Mutating a minibinder against a snaclec agkicetin-C subunit beta-like protein

Target sequence: MEAVLVKENKTWEEALEYCRDRQSDLVSLMFEAAQKEVLKISNNSQTAQVWTGLRNLADSWLWVDGEKMMYQAWKGDEMPRCPALRHRCGALLPKEGRWESWDCTKKLNFVCHKFGGGN

Starting binder sequence: MKYTAEELFDNIQDLVEVVGNPAYSLRMRRKALGFLKEGIEEFDERFDDPAYAEEIQEAREAYERYFFRLIR

Computed backbone of the complex, before any changes:
């Protein structure tokens, strides 16, 4: 996995488009090693949180790139089950190393990732 | 957990957007389709609110349209 912090403030959907235009996706934090790598680069963010590939569908959370949800780091140690209206996107808090649901229309720095070897 | 009408409607609108958007993986779109069906059924059962009637009908039509495209 190669992850890049983008120091531009974009809504979640704008950030997804940005990453996709560069043959990448918003980052998936599938396991602890991926989380630790992304935390290191996110330390330089200009915003208190950074967008990730976390996306809510009703009472479930998924990675937008289709990766399985096998690792979790939700703030408060439990998945948000009733996120506030429009809190359907997941952000990483670099200082805490935790995830939280957030308003998808807020503009934040974000992390793109892609796997080597592409298609 | 029990949604208000506004919250459930907001879920339904989001699910319609995801179902119809090829930027999401097939797996996500199929999950969204299932949740969309459940959401419409819950809305009809609990609210039947005329303020949302047109949008709920559009959601039903989206469900039918994408059911055949996403489910074998």
């Amino acid at each position: 996995m190669e992850a890049v912090l983008v120091k531009e403030n974009k809504t979640w959907e704008e950030a997804l488009e940005y990453c996709r235009d560069r043959q990448s996706d918003l980052v998936s934090l599938m396991f602890e090693a991926a989380q630790k790598e992304v935390l290191k680069i996110s330390n330089n963010s200009q915003t208190a949180q950074v967008w990730t590939g976390l996306r809510n569908l009703a009472d479930s959370w998924l990675w937008v790139d289709g990766e399985k949800m096998m690792y979790q780091a939700w703030k408060g140690d439990e998945m948000p089950r009733c996120p506030a209206l429009r809190h359907r996107c997941g952000a990483l808090l670099p200082k805490e190393g935790r995830w939280e649901s957030w308003d998808c229309t807020k503009k934040l720095n974000f992390v793109c990732h892609k796997f080597g070897g592409g298609n | 957990m029990k949604y208000t009408a506004e919250e459930l409607f907001d879920n339904i609108q989001d699910l319609v957007e995801v179902v119809g958007n090829p930027a999401y993986s097939l797996r996500m779109r199929r999950k969204a389709l299932g949740f969309l069906k459940e959401g419409i059924e819950e809305f009809d059962e609990r609210f039947d609110d005329p303020a949302y009637a047109e949008e709920i009908q559009e959601a039903r039509e989206a469900y039918e349209r994408y059911f055949f495209r996403l489910i074998r």

The target came from Labridae, and its sequence may represent one domain of the protein. The site combined a helix bearing Trp12, Glu13, Leu16 and Arg20, a strand-and-loop surface from Arg55 to Val64, and a stretch from Arg81 to Arg88. The 72-residue binder faced it mainly with its first two helices and their connecting loop.

All structures and outcomes here were computed, and none was confirmed by experiment. Each round mutated the baseline, meaning the best design up to that point.

Round 1. For the A23V variant, binding to the target probably improved. In the binder's connecting loop, Ala23 had offered only a backbone hydrogen bond to target Arg20. Valine kept it and added packing against target Leu16 and Glu17, suggesting that the branched side chain covered unused helix surface. Binder Asn21 also gained a hydrogen bond to target Glu13. A23V entered the baseline.

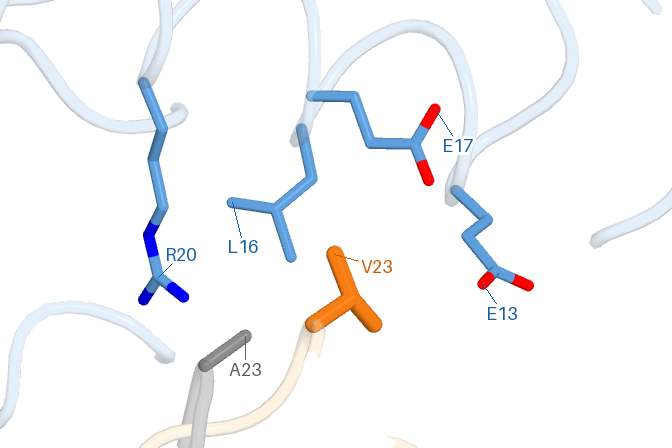
A23V beside target Glu13, Leu16, Glu17 and Arg20, with the old side chain gray, the new one orange and target residues blue. The close-ups each come from a single predicted structure, whose polar contacts are dashed; the description keeps to bonds found in a majority of the models.

Round 2. Predicted binding after D10Y and Y24I was on par with the baseline. In the first helix, Tyr10 kept aspartate's packing on target Leu85 but lost its salt bridge to Arg88. In the loop, Ile24 only grazed target Leu16 and Arg20, whereas tyrosine had packed on Trp12 and hydrogen-bonded to Arg55. New contacts from binder Tyr3 and Glu7 may have compensated. Neither mutation was kept.

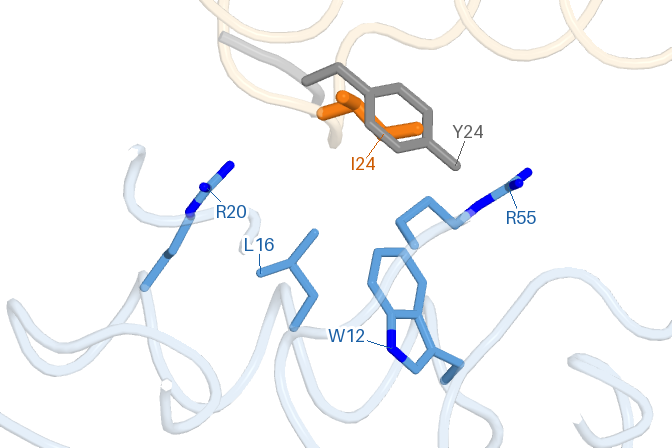
Y24I with target Trp12, Leu16, Arg20 and Arg55.

Round 3. Y24L and A32F came next, and predicted binding worsened sharply. No reliable bound arrangement emerged. Leucine could not supply Tyr24's hydrogen bond, while phenylalanine added bulk where Ala32, in the second helix, met target Leu57. Either could have contributed, and both were dropped.

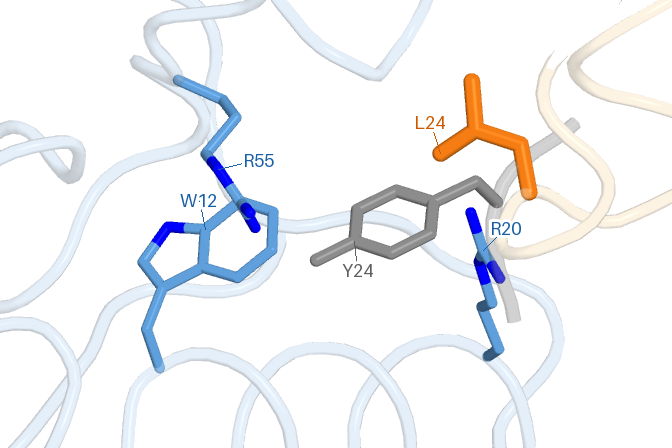
Y24L with target Trp12, Arg20 and Arg55.

Round 4. Relative to the baseline, A32V weakened the predicted association. Although larger than alanine, valine made only marginal contact with target Leu57, and binder Met28 lost its packing on target Arg55. A small side chain probably let the second helix sit closer, so Ala32 stayed.

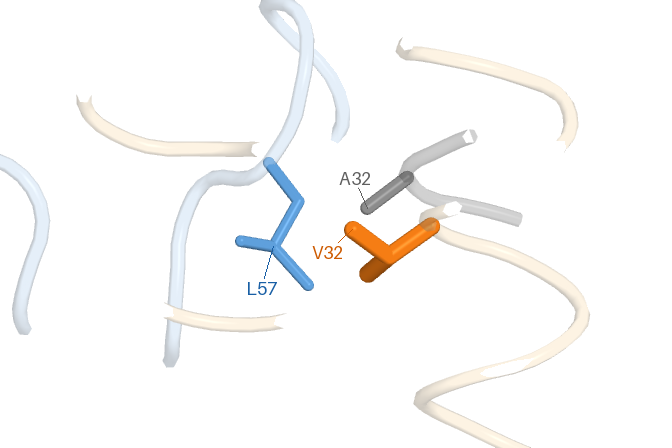
A32V with target Leu57.

Round 5. For the Y3E variant, binding probably deteriorated. Near the binder's N-terminus, Tyr3 had rested against target Cys82, but glutamate found no lasting partner. A broad ring apparently suited this loop surface better than a flexible charged group, and Tyr3 was retained.

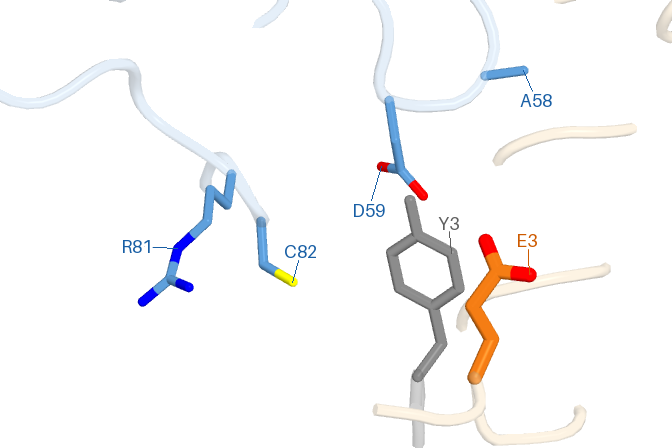
Y3E with target Ala58, Asp59, Arg81 and Cys82.

Round 6. Predicted binding after N11Y was far worse than that of the baseline. Asn11, in the first helix, had packed on target Ala58 and hydrogen-bonded to Arg88. Tyrosine touched both but lost the bond, and binder Tyr3 left target Cys82. The position seemed to need a compact polar group, and the mutation was rejected.

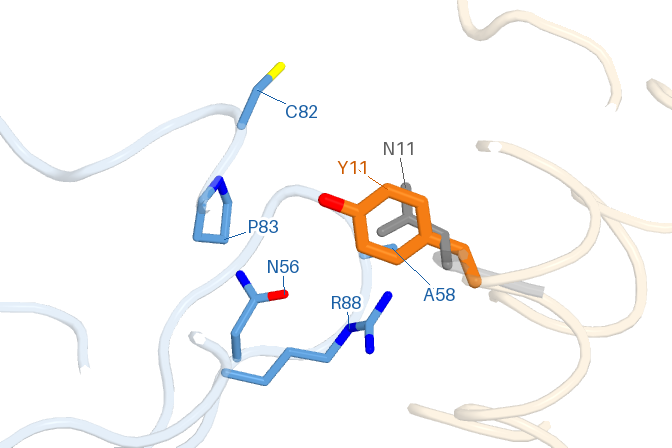
N11Y with target Asn56, Ala58 and Arg88.

Round 7. With M28E, the modelled outcome was poorer binding. From the second helix, Met28 had packed against target Arg55, Leu57, Leu62 and Val64. Glutamate kept only Val64 and formed a salt bridge to target Arg20. That ion pair apparently could not repay the lost hydrophobic packing, so the baseline stood.

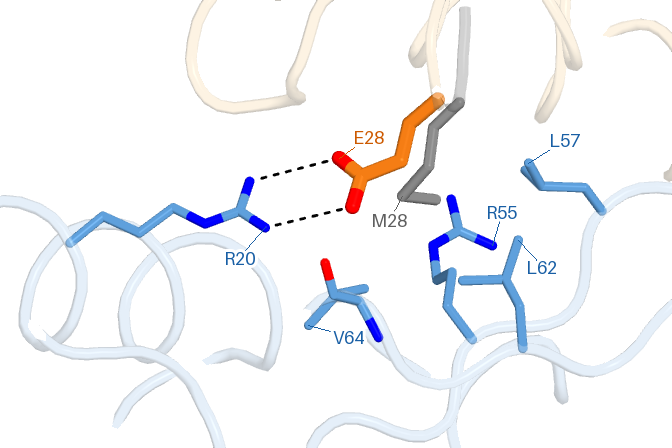
M28E with target Arg20, Arg55, Leu57, Leu62 and Val64.

Round 8. Relative to the baseline, D14G greatly weakened the computed association. Asp14, in the first helix, had formed a salt bridge with target Arg55 and packed on Arg88. Glycine merely brushed target Leu85, and binder Asp10 also lost its salt bridge to Arg88. Removing an acid from between two arginines was the likely cost, perhaps compounded by glycine's tendency to loosen helices. Asp14 stayed.

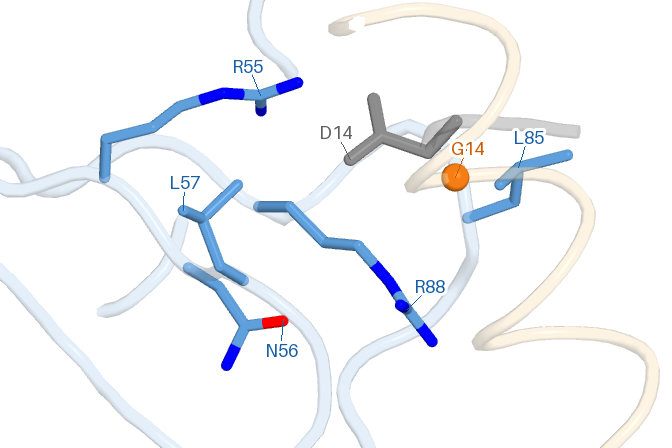
D14G with target Arg55, Leu85 and Arg88.

Round 9. For the D14Y variant, binding probably deteriorated severely, and the complex could not be modelled with confidence. Both a tiny and a bulky neutral residue had now fared badly, pointing to the value of aspartate's charge beside target Arg55. The variant was discarded.

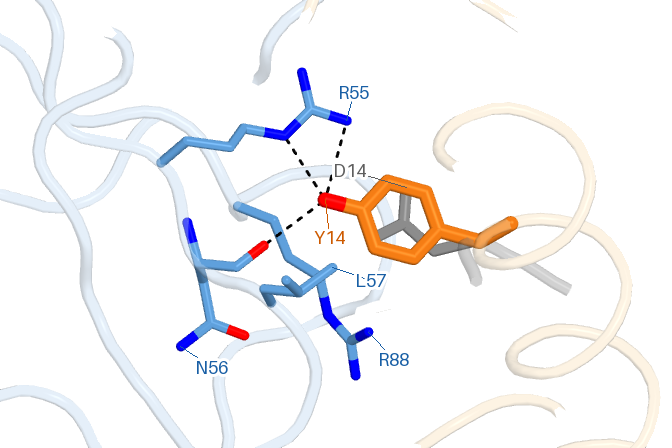
D14Y with target Arg55, Asn56, Leu57 and Arg88.

Round 10. Expected binding after E61D matched that of the baseline. Neither acid made persistent target contact from the binder's third helix, so shortening the side chain presumably mattered little. It was not carried forward.

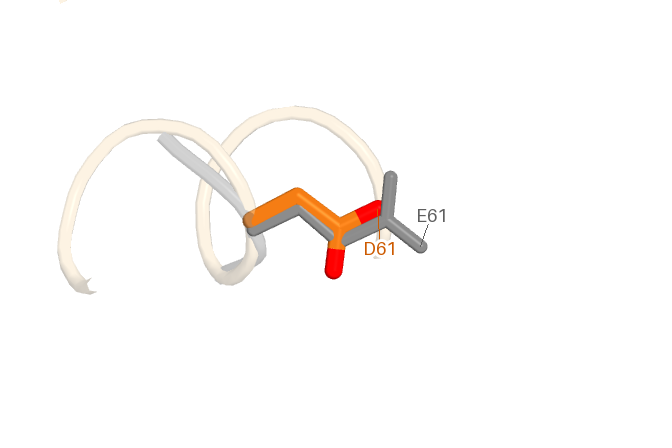
E61D, with no target residue near enough to be drawn.

Round 11. N11Y was then paired with F35Y, and predicted binding fell steeply. No trustworthy placement remained to show how a hydroxyl affected Phe35's packing on target Leu57 and Ala58. Since N11Y alone had caused a large decline, this round said little about F35Y. Neither was adopted.

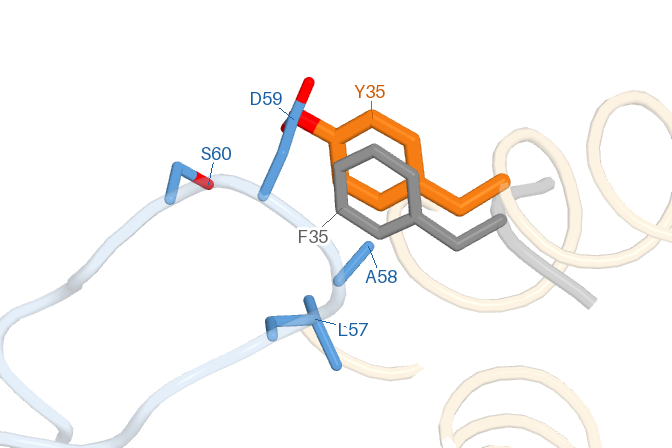
F35Y with target Leu57, Ala58, Asp59 and Ser60.

Round 12. Relative to the baseline, A32P weakened the predicted association drastically, leaving the binding geometry uncertain. Proline lacks a backbone amide hydrogen and may have distorted the second helix where it met target Leu57. As with valine, alanine appeared the better fit and remained.

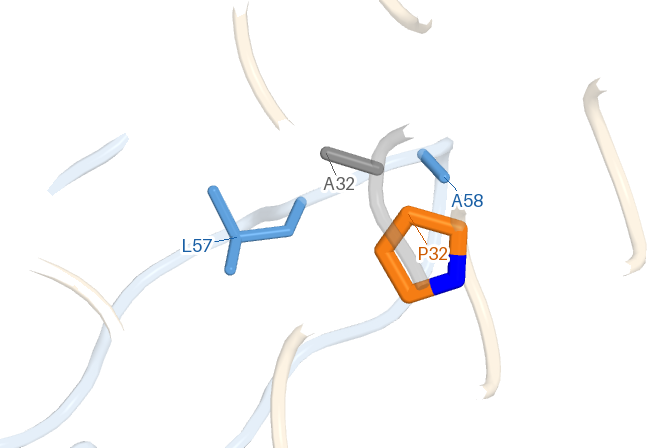
A32P with target Leu57 and Ala58.

Round 13. For the M28F variant, binding probably improved. Phenylalanine packed against the same target residues as methionine: Arg55, Leu57, Leu62 and Val64. Binder Tyr24 also gained packing on target Leu16 and Val64. A rigid ring plausibly filled this largely hydrophobic patch more fully, consistent with glutamate's poorer showing. M28F joined the baseline.

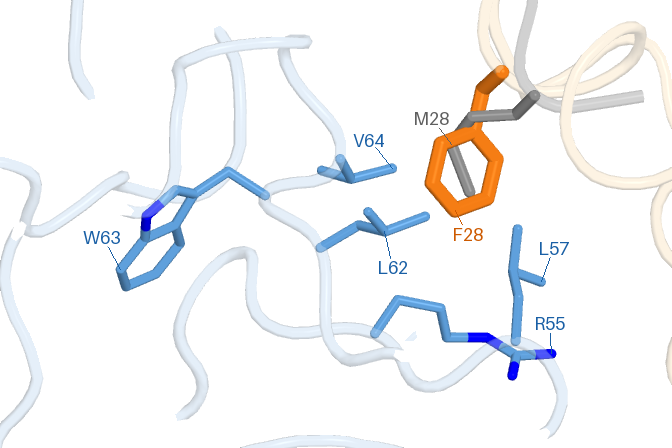
M28F with target Arg55, Leu57, Leu62 and Val64.

Round 14. Predicted binding after E17H and E55A was better than that of the baseline. Binder Glu17, in the first helix, had no stable partner and in earlier models lay near the like-charged target Glu13. Histidine packed against that glutamate and hydrogen-bonded to it. Binder position 55, in the third helix, made no steady contact before or after. The histidine offered the more visible explanation, but neither mutation was tested alone. Both were carried forward.

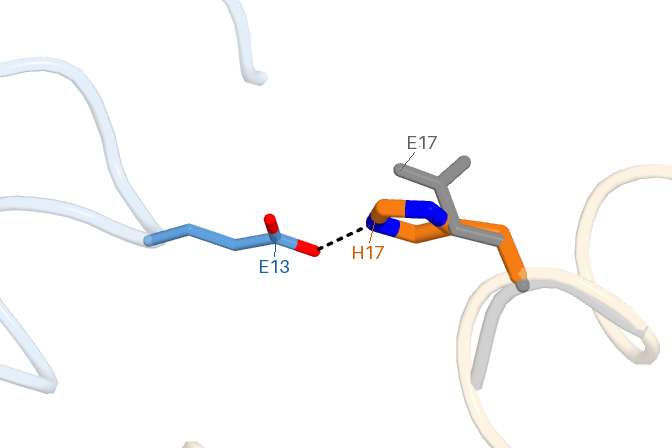
E17H with target Glu13.

Round 15. V18W and Y24E followed, and predicted binding dropped heavily. The binder could no longer be placed reliably. Val18 had packed on target Leu57, while Tyr24 by now touched target Trp12, Glu13, Leu16 and Val64 and hydrogen-bonded to Glu13 and Arg55. Crowding by tryptophan or an acid near Glu13 could each have been responsible. Both were rejected.

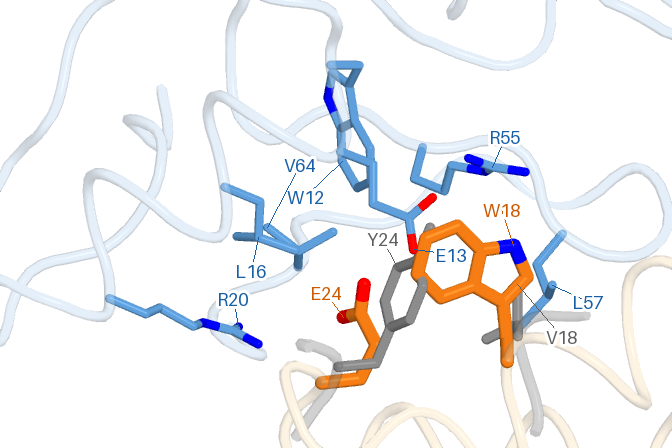
Y24E and V18W with target Trp12, Glu13, Leu16, Arg55, Leu57 and Val64.

Round 16. Relative to the baseline, F35V left the predicted association essentially unaltered. In the second helix, valine only skimmed target Leu57 and Ala58, where phenylalanine had packed, and binder Asp10 switched its salt bridge from target Arg86 to Arg88. The ring appeared dispensable, but with no gain, Phe35 stayed.

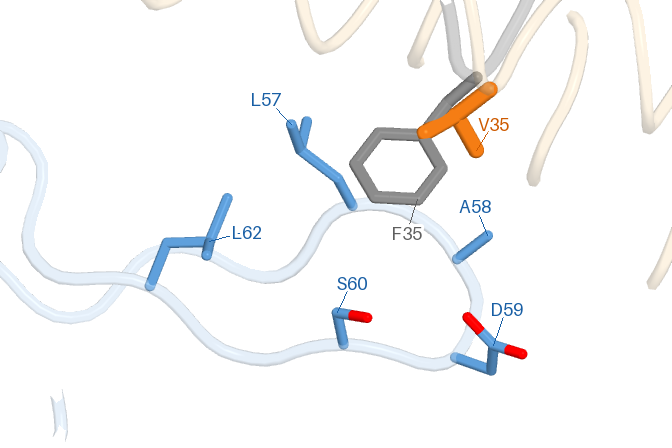
F35V with target Leu57, Ala58 and Leu62.

Round 17. For the E6D variant, binding probably persisted unchanged. Glu6, early in the first helix, had only just reached target Arg86, and the shorter aspartate lost that contact. So faint an interaction presumably contributed little, and the baseline was kept.

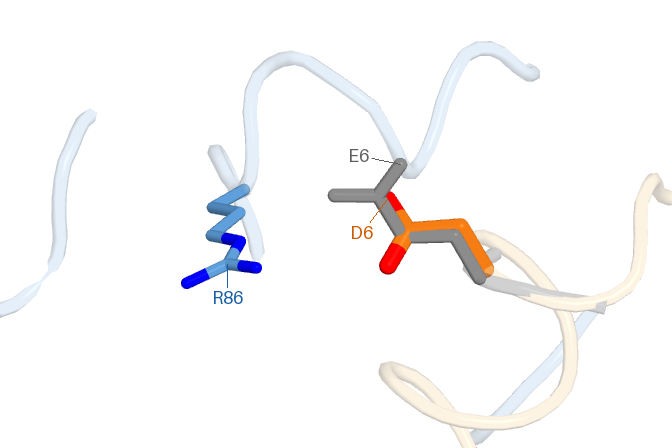
E6D with target Arg86.

Round 18. Predicted binding after E7I and F35E was worse than that of the baseline. Binder position 7 remained peripheral, trading a light touch on target Ala84 for others on Leu85 and Arg88. Glu35 kept packing on target Ala58 but lost Leu57 and brought negative charge near Asp59. Binder Asp10 also lost its bonds to target Arg86 and Arg88. Repulsion was a plausible cause, though the mutations were not separated. Neither was retained.

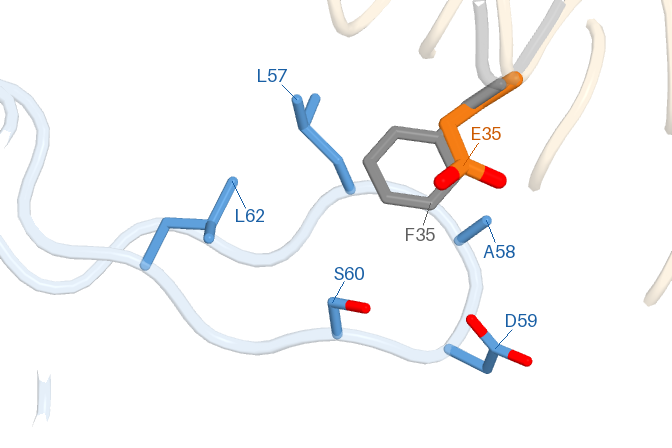
F35E with target Leu57, Ala58 and Asp59.

The best design was that of round 14, carrying A23V, M28F, E17H and E55A. It was predicted to bind far better than the starting binder, with a confidently modelled interface.

Final binder sequence: MKYTAEELFDNIQDLVHVVGNPVYSLRFRRKALGFLKEGIEEFDERFDDPAYAEAIQEAREAYERYFFRLIR

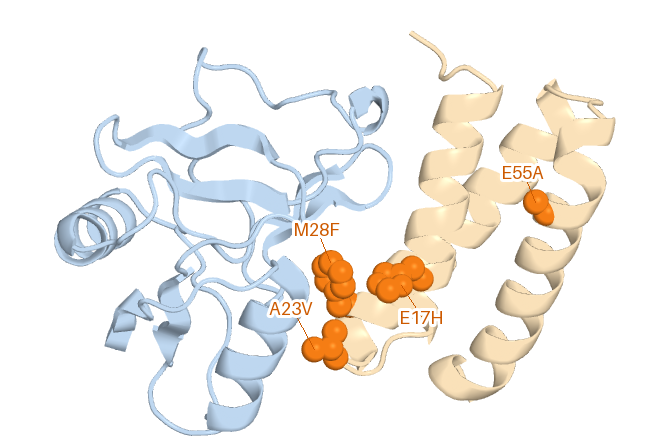
The whole final complex, with the target pale blue, the binder pale orange and side chains that differ from the start as orange spheres.

The predictions favored a hydrophobic center around target Leu57, Leu62 and Val64, with an aromatic residue at binder position 28 and a small alanine at 32, flanked by Leu15, Val18 and Phe35. Beside target Arg55 and Arg88, they favored an acid at binder position 14 and a compact hydrogen-bonding residue at 11. Along the target helix, they favored valine at binder position 23 and, less certainly, histidine at 17. Binder Tyr24 made broad contacts there, but was never mutated alone. Near the binder's N-terminus, tyrosine was preferred to glutamate at position 3.

The computed results argued against acid at binder position 28, branching or proline at 32, a bulky ring at 11 and loss of the charge at 14. More tentatively, they discouraged placing acids near target Glu13 or Asp59.